# Side-chain swaps in a minibinder against a Comamonadaceae transglutaminase

The binder covered a surface of a Comamonadaceae transglutaminase where helices and loops present a hydrophobic patch beside more polar, charged ground. All structures were predicted, and every binding outcome was computed from them rather than measured.

Target sequence: MLMNLQPPAPLEYFASLVQSDKGFPLIEAAASLAQDEYPQLDLQQVLDDVERLQARLNQRGIHYLTVAERLIRLNLFFYDELQFGPHHEPRERHGNHDGGDEDPENHYLHHVLAQRQGSAVPLALLWLELAKDVYLNAHGVFFAGQLLIRVLPGQGQQIVIDPLNGRSLSPAHLAQRLHPGDARMAALVEQRMPGLLLQTATPREIIAHMLRNLQAIFMAQRDFARLLGVQNRLMTLLPTDWETLRERALTYRQLGLVERAIEDLQQYLAHVHQGPCAQEAAQALEQLRMQR

Starting binder, 84 residues: MTKKEIKKLEKKVFKLFKKYKKIKRRYDRISSKKHTKEDKTELYKLLKKMRQINAKIYSILVTLLKYGGEEYFDRLIARIRADL

Predicted starting complex, target first:
């Protein structure tokens, strides 16, 4: 890249960010997802904006407070002072946090920073960056397909935070969400066998989750051009995820790009030889060849 | 629920823990090496598989606690921990 007088294409730049799990630049990779729609987006400005918020928080001098007090102060800063929170979308009443009739802008970090409104994952990432400045030991965790925040205050304790509003979720409340008819039994299971419900999310998994959320939005909107961009990023992030390759072939078919659909199906079938998805891919390949 | 059905679920739980341990060992071996591009996708898939197994174990344990009671369940948990 240093020998190229032009900036890299967004996909090429993304590839450089996510090539290694070691030192994975999570905030920058997350911000880069918007470059498909905003190719002139200044990612350094996005990072600088985050750093300015970190500096404001750090100047409060609250690092000497207890973990509980630092958590309260971070939540007041993030949700009350900065006004970060969920997008006010009426169709989210009974669905998942990021599902349904959602605007893709709520998943773009630069937009969330500017508008103070976003989906759970961008909010969690910003919260986690600020948590570093108040010395909270915190990371992302997956629960039932959702990203939550886990704070480890020490002595085997954990605090689970809903990134949409900063509220604490007990393991018992999480167990209730999974087993509402057996909530008491589920809570006792979590008490006896902690750690089955929550697993630390890796940076690569978080980026994949963001991309799959965008994929679901563009699929629901039948926006196959934007869907293709997301699928190209998924193939870059997870190069041997053959099911994404099959899905991209179907997207190429919807776009009328018959030769590219054939190429992806051929590559898929070279690696996936059996099962209902392979059978369906072989049928789709035969049908596309007849259309030539 | 019958004693036979409870025993069948117990066997399934131990089988799932055994599968989890096998996947975890594979994950740890790959994670300790310099990664190829194929390894990054494999690690991702192994993590998802481990989460799926944990969800199944959790659901079965809820059922076993519900029908076996707390005293039975505590003995079951002790057996599981000894096997780990």
């Amino acid at each position: 890249m240093l020998m190229n007088l032009q900036p890299p294409a967004p996909l090429e730049y993304f590839a450089s960010l996510v090539q290694s799990d070691k030192g994975f630049p999570l905030i920058e990779a997350a911000a880069s997802l918007a470059q498909d729609e905003y190719p002139q987006l200044d990612l350094q400005q996005v990072l600088d904006d985050v750093e300015r918020l970190q500096a404001r928080l750090n100047q409060r001098g609250i690092h000497y407070l207890t973990v509980a007090e630092r958590l309260i102060r971070l939540n007041l800063f993030f949700y009350d002072e900065l006004q970060f929170g969920p997008h006010h979308e009426p169709r989210e009443r009974h669905g998942n946090h990021d599902g349904g009739d959602e605007d893709p802008e709520n998943h773009y970090l630069h937009h969330v920073l500017a508008q103070r409104q976003g989906s759970a994952v961008p909010l969690a990432l910003l919260w986690l960056e600020l948590a570093k400045d108040v010395y909270l030991n915190a990371h992302g965790v997956f629960f039932a397909g959702q990203l939550l925040i886990r704070v480890l205050p020490g002595q085997g304790q954990q605090i689970v935070i809903d990134p949409l509003n900063g509220r604490s979720l007990s393991p018992a409340h999480l167990a209730q969400r999974l087993h509402p008819g057996d909530a008491r039994m589920a809570a006792l299971v979590e008490q006896r066998m902690p750690g089955l419900l929550l697993q630390t999310a890796t940076p690569r998994e978080i980026i994949a989750h963001m991309l799959r959320n965008l994929q679901a939005i563009f699929m629901a909107q039948r926006d196959f051009a934007r869907l293709l961009g997301v699928q190209n990023r998924l193939m870059t992030l997870l190069p041997t995820d053959w099911e994404t390759l099959r899905e991209r072939a179907l997207t190429y078919r919807q776009l009328g790009l018959v030769e590219r659909a054939i190429e992806d199906l051929q590559q898929y079938l070279a690696h996936v030889h059996q099962g209902p998805c392979a059978q369906e891919a072989a049928q789709a390949l035969e049908q596309l060849r007849m259309q030539r | 629920m019958t004693k036979k059905e409870i025993k069948k679920l117990e066997k399934k739980v131990f089988k799932l823990f055994k599968k989890y341990k096998k996947i975890k060992r594979r994950y740890d071996r790959i994670s300790s090496k310099k990664h190829t591009k194929e390894d990054k996708t494999e690690l991702y898939k192994l993590l998802k598989k481990m989460r799926q197994i944990n969800a199944k174990i959790y659901s079965i344990l809820v059922t076993l606690l519900k029908y076996g009671g707390e005293e039975y369940f505590d003995r079951l948990i002790a057996r599981i921990r000894a096997d780990l």

The binder's second helix ran from target Q19 and T240, past E205, to the patch around V189 and L196. Its third helix lay against target R192 and M193. Each mutant was built on the current lead, initially the starting binder, and compared with it.

## E38→L

Bearing E38→L, the binder was predicted to bind with essentially unchanged strength. In helix 2, glutamate had rested against target T240, which leucine only grazed, and binder K37 lost contact with target P239. These contacts appeared dispensable, and the swap was not kept.

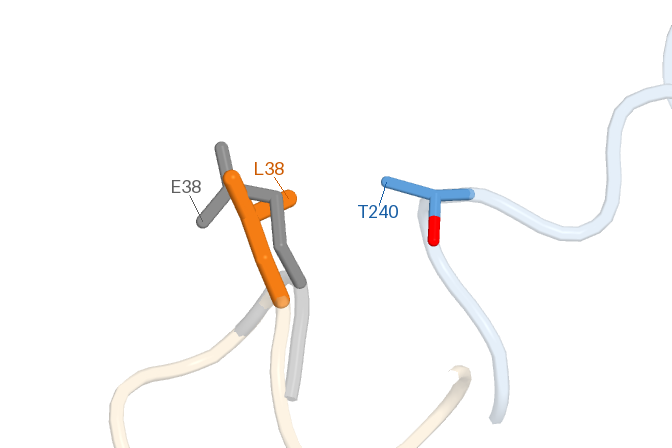
E38→L near target T240, with the old side chain gray, the new one orange and target residues blue. Dashes in these pictures mark polar contacts in a single prediction; a bond that most other predictions lack is treated as absent in the text.

## I80→L

Once I80→L was introduced, the modelled binder became neither tighter nor weaker. Neither isomer made lasting target contact from helix 3. Binder Y44 lost its hydrogen bond to target R212 at no evident cost. Isoleucine stayed.

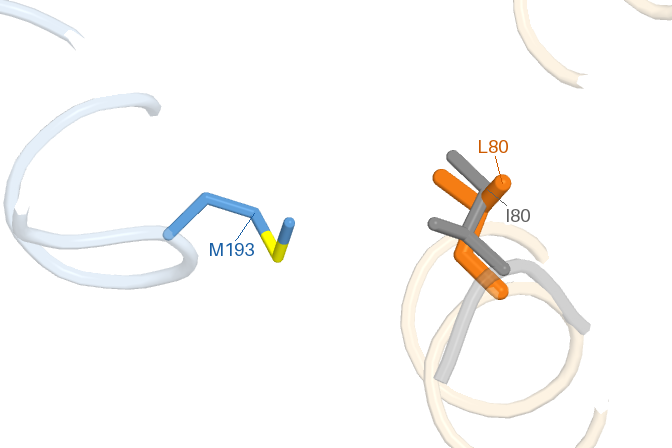
I80→L with target M193.

## K40→Y

With K40→Y, predicted binding ranked alongside the current lead. The helix 2 lysine had hydrogen-bonded to the backbone of target Q19, while sitting near the like charge of target R204. Tyrosine instead hydrogen-bonded to target S20 and lay against S20, D21 and R204. One polar anchor seemingly replaced another, and lysine was retained.

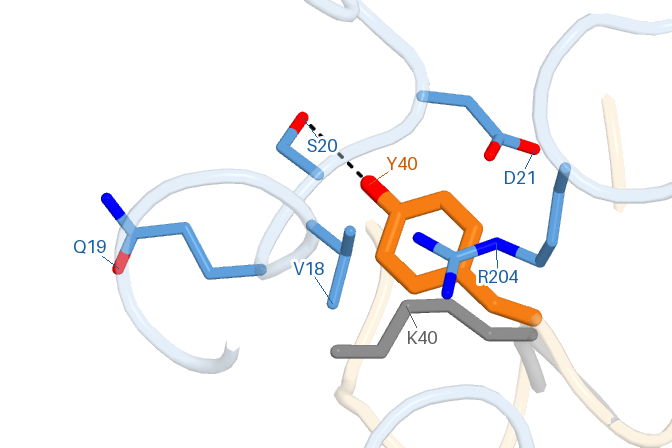
K40→Y with target V18, Q19, S20, D21 and R204.

## K40→M

When K40→M was put into the binder, predicted affinity fell sharply. The complex could not be modelled reliably, so the new contacts were unknown. Methionine lacks the polar tip of lysine or tyrosine, which may have mattered beside this target loop. The swap was dropped.

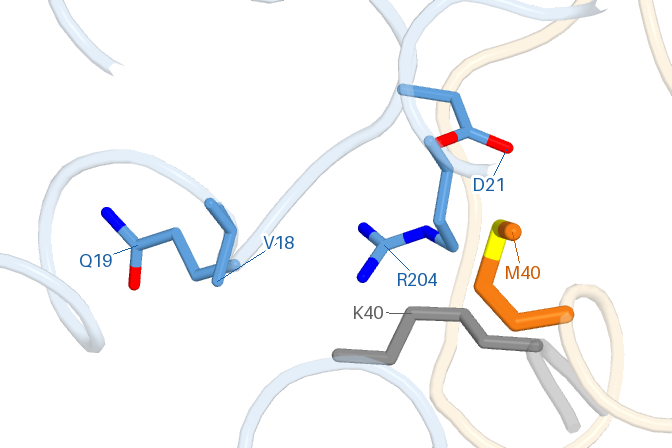
K40→M with target V18, Q19, D21 and R204.

## F73→D

The F73→D mutant underperformed the current lead in computed binding. From helix 3, phenylalanine had covered target V189 and R192, whereas aspartate held no persistent contact despite the nearby arginine. The salt bridge from binder E70 to target R192 also disappeared. Nonpolar coverage probably mattered more here than an added opposite charge, and phenylalanine stayed.

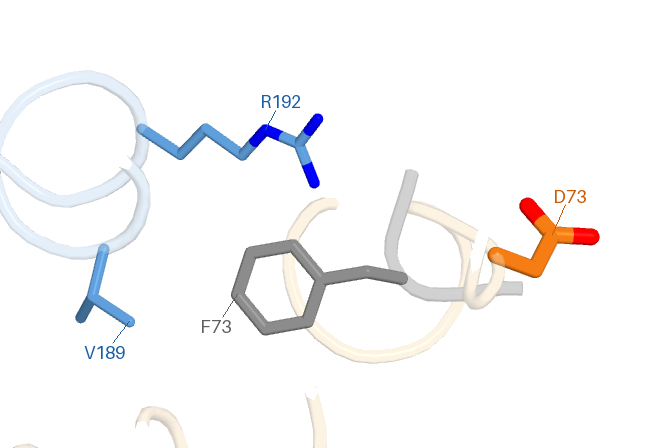
F73→D with target V189 and R192.

## N54→W

For N54→W, binding was expected to decrease greatly relative to the current lead. Asparagine, in helix 2, had touched target L196. Tryptophan reached both L196 and Q199 of the target, but binder I57 lost contact with L196. The large ring may have disturbed the local fit, although the contacts did not explain so large a drop. It was discarded.

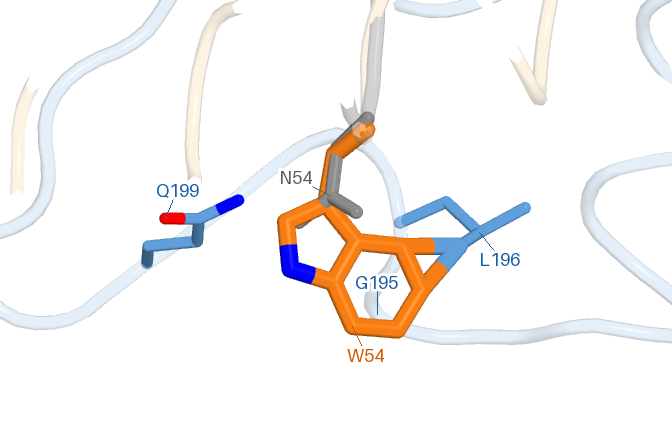
N54→W with target G195, L196 and Q199.

## Y58→F

Carrying Y58→F, the binder was predicted to bind more strongly. The helix 2 tyrosine had nestled among target L178, H179, A186, V189, E190, L196 and L197, hydrogen-bonding to the A186 backbone. Phenylalanine gave up that bond and the L178 contact but kept the rest. This largely nonpolar site may have favored a ring with no hydroxyl to bury.

New hydrogen bonds also joined binder N54 to the target L196 backbone and binder H35 to target D21. This mutant became the current lead.

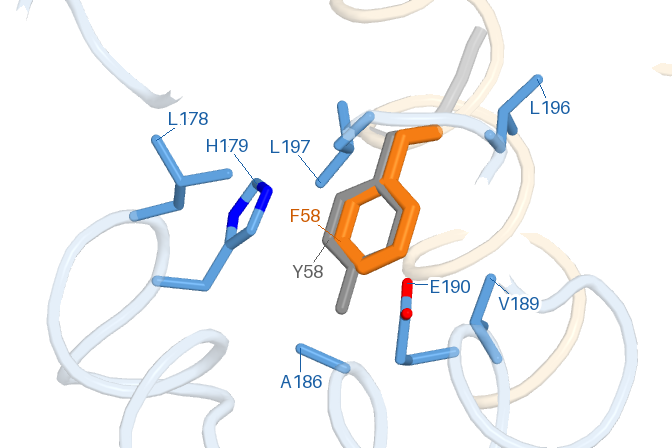
Y58→F with target L178, H179, A186, V189, E190, L196 and L197.

## I60→L

After I60→L, the binder was modelled as neither tighter nor weaker. Neither side chain engaged the target consistently from this helix 2 position, which plausibly explained the indifference. The swap was not adopted.

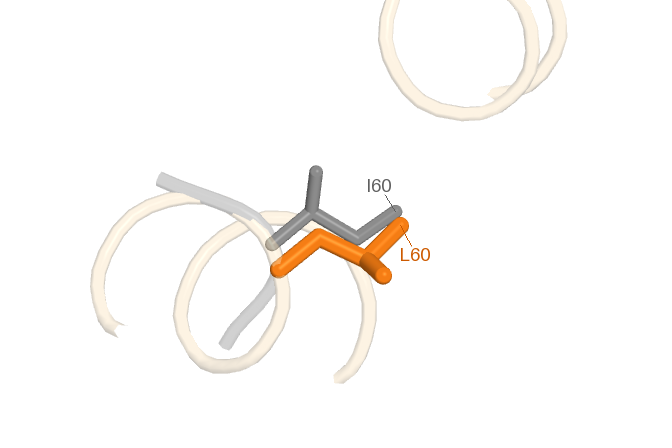
I60→L, with no target residue close enough to be drawn.

## L47→R

With L47→R, predicted binding ranked below the current lead. Leucine had leaned on target E205 from helix 2. Arginine kept that contact, adding a salt bridge to E205 and a hydrogen bond to the target T200 backbone. Elsewhere, contacts shifted, with binder F17 losing target M193 and binder H35 losing target D21.

Binder R51 already paired with target E205, so a second arginine may have been redundant and costly to strip of water. Leucine stayed.

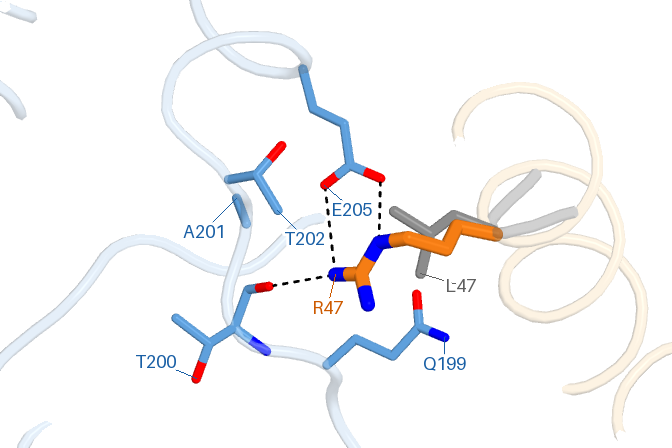
L47→R with target Q199, T200, A201, T202 and E205.

## L65→V

When L65→V was made, predicted affinity rose. Leucine, late in helix 2, had touched target M185, L188 and V189, while valine touched only M185. The hydrogen bond from binder N54 to target L196 was also lost. The contacts did not explain the gain, though a shorter side chain may have eased crowding. The current lead now carried Y58→F/L65→V.

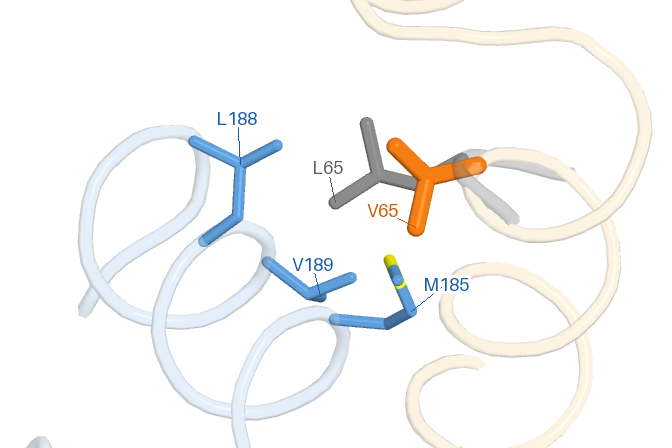
L65→V with target M185, L188 and V189.

## K40→R

The K40→R mutant paralleled the current lead in computed binding. Arginine preserved lysine's hydrogen bond to the target Q19 backbone and its closeness to target R204, and also touched target D21. This fit the inference that the position needed a hydrogen-bond donor, charged or not. Lysine remained.

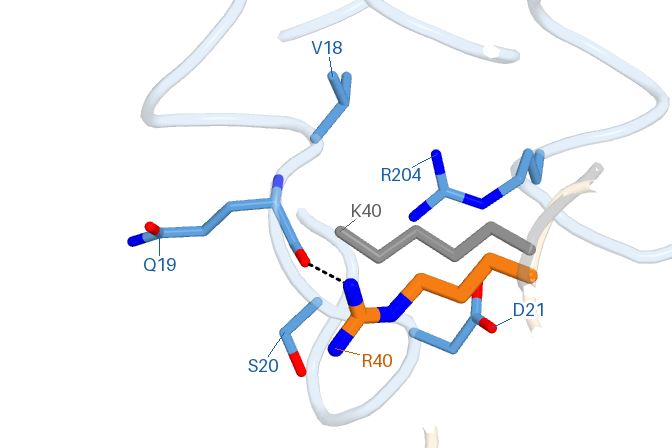
K40→R with target V18, Q19, S20, D21 and R204.

## V62→F

For V62→F, binding was expected to decrease steeply. The helix 2 valine had fitted against target H179, D182, A186 and V189. Phenylalanine exchanged the V189 contact for one with target M185. The ring was probably too bulky for this close approach between the chains, and valine was kept.

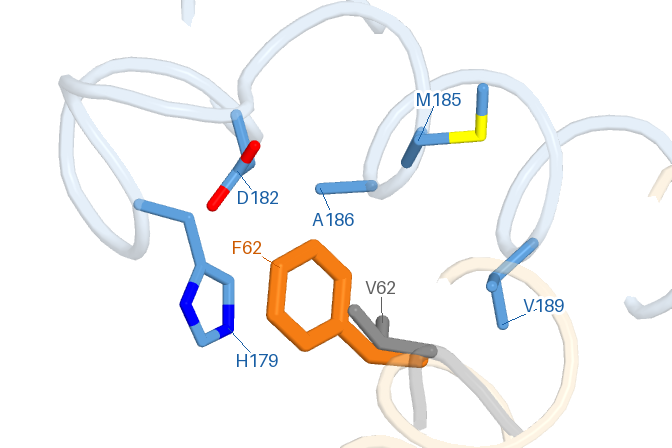
V62→F with target H179, D182, M185, A186 and V189.

## H35→E

Bearing H35→E, the binder was predicted to bind about as strongly as before. The loop histidine had hydrogen-bonded to target D21. Glutamate bonded to target S20 and the backbone of target D21 and K22, but brought its negative charge close to D21. Repulsion may have offset the new bonds, and histidine stayed.

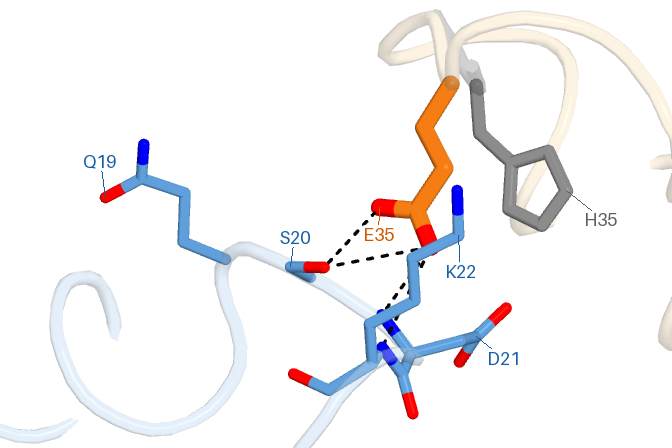
H35→E with target Q19, S20, D21 and K22.

## M50→R

Once M50→R was introduced, modelled binding became no tighter or weaker. Both side chains merely brushed target Q199 from helix 2, so the new charge apparently found little to act on. The swap was not carried forward.

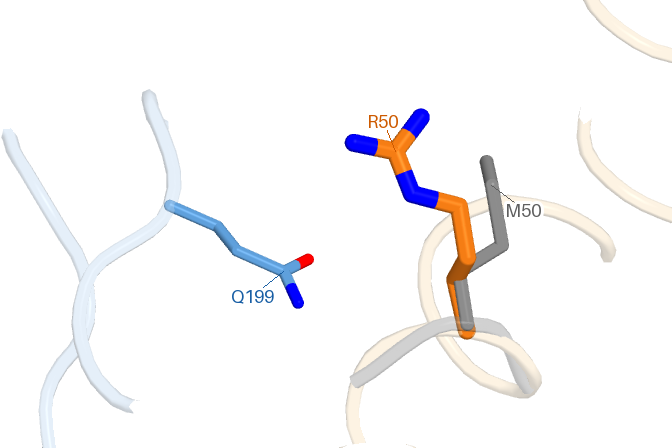
M50→R with target Q199.

## The final design and what the target favored

The best design carried Y58→F/L65→V, was predicted to bind more strongly than the starting binder, and had a confidently modelled interface.

Final sequence: MTKKEIKKLEKKVFKLFKKYKKIKRRYDRISSKKHTKEDKTELYKLLKKMRQINAKIFSILVTLVKYGGEEYFDRLIARIRADL

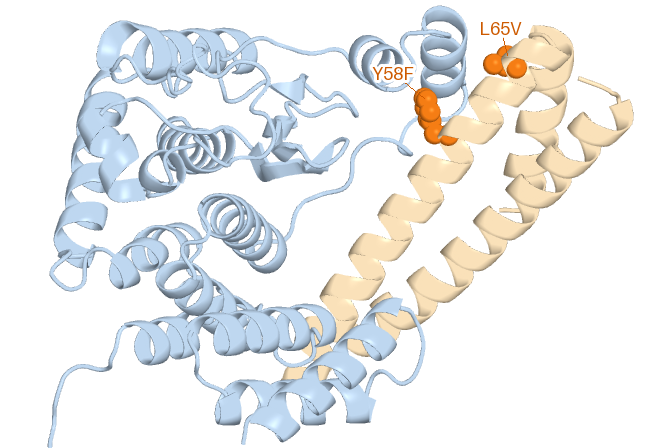
The final complex, with the target pale blue, the binder pale orange and side chains differing from the start as orange spheres.

The predictions favored a closely fitted nonpolar core around target A186, V189 and L196. On the binder, this meant phenylalanine at 58 and 73 and compact valines at 62 and 65. They also favored retaining binder N54 and L47, and a hydrogen-bond donor at binder position 40, where lysine, arginine and tyrosine all served.

Further polar contacts supported the modelled interface, though they were not tested directly. Binder T41 bonded to target T240, binder R51 paired with target E205, binder K66 with target D182, and binder E70 and D74 with target R192. Binder positions 35, 38, 50, 60 and 80 tolerated the swaps tried.

The predictions argued against large rings at binder positions 54 and 62, methionine at 40, and trading the nonpolar side chains at 47 or 73 for charged ones, even with an opposite charge nearby on the target.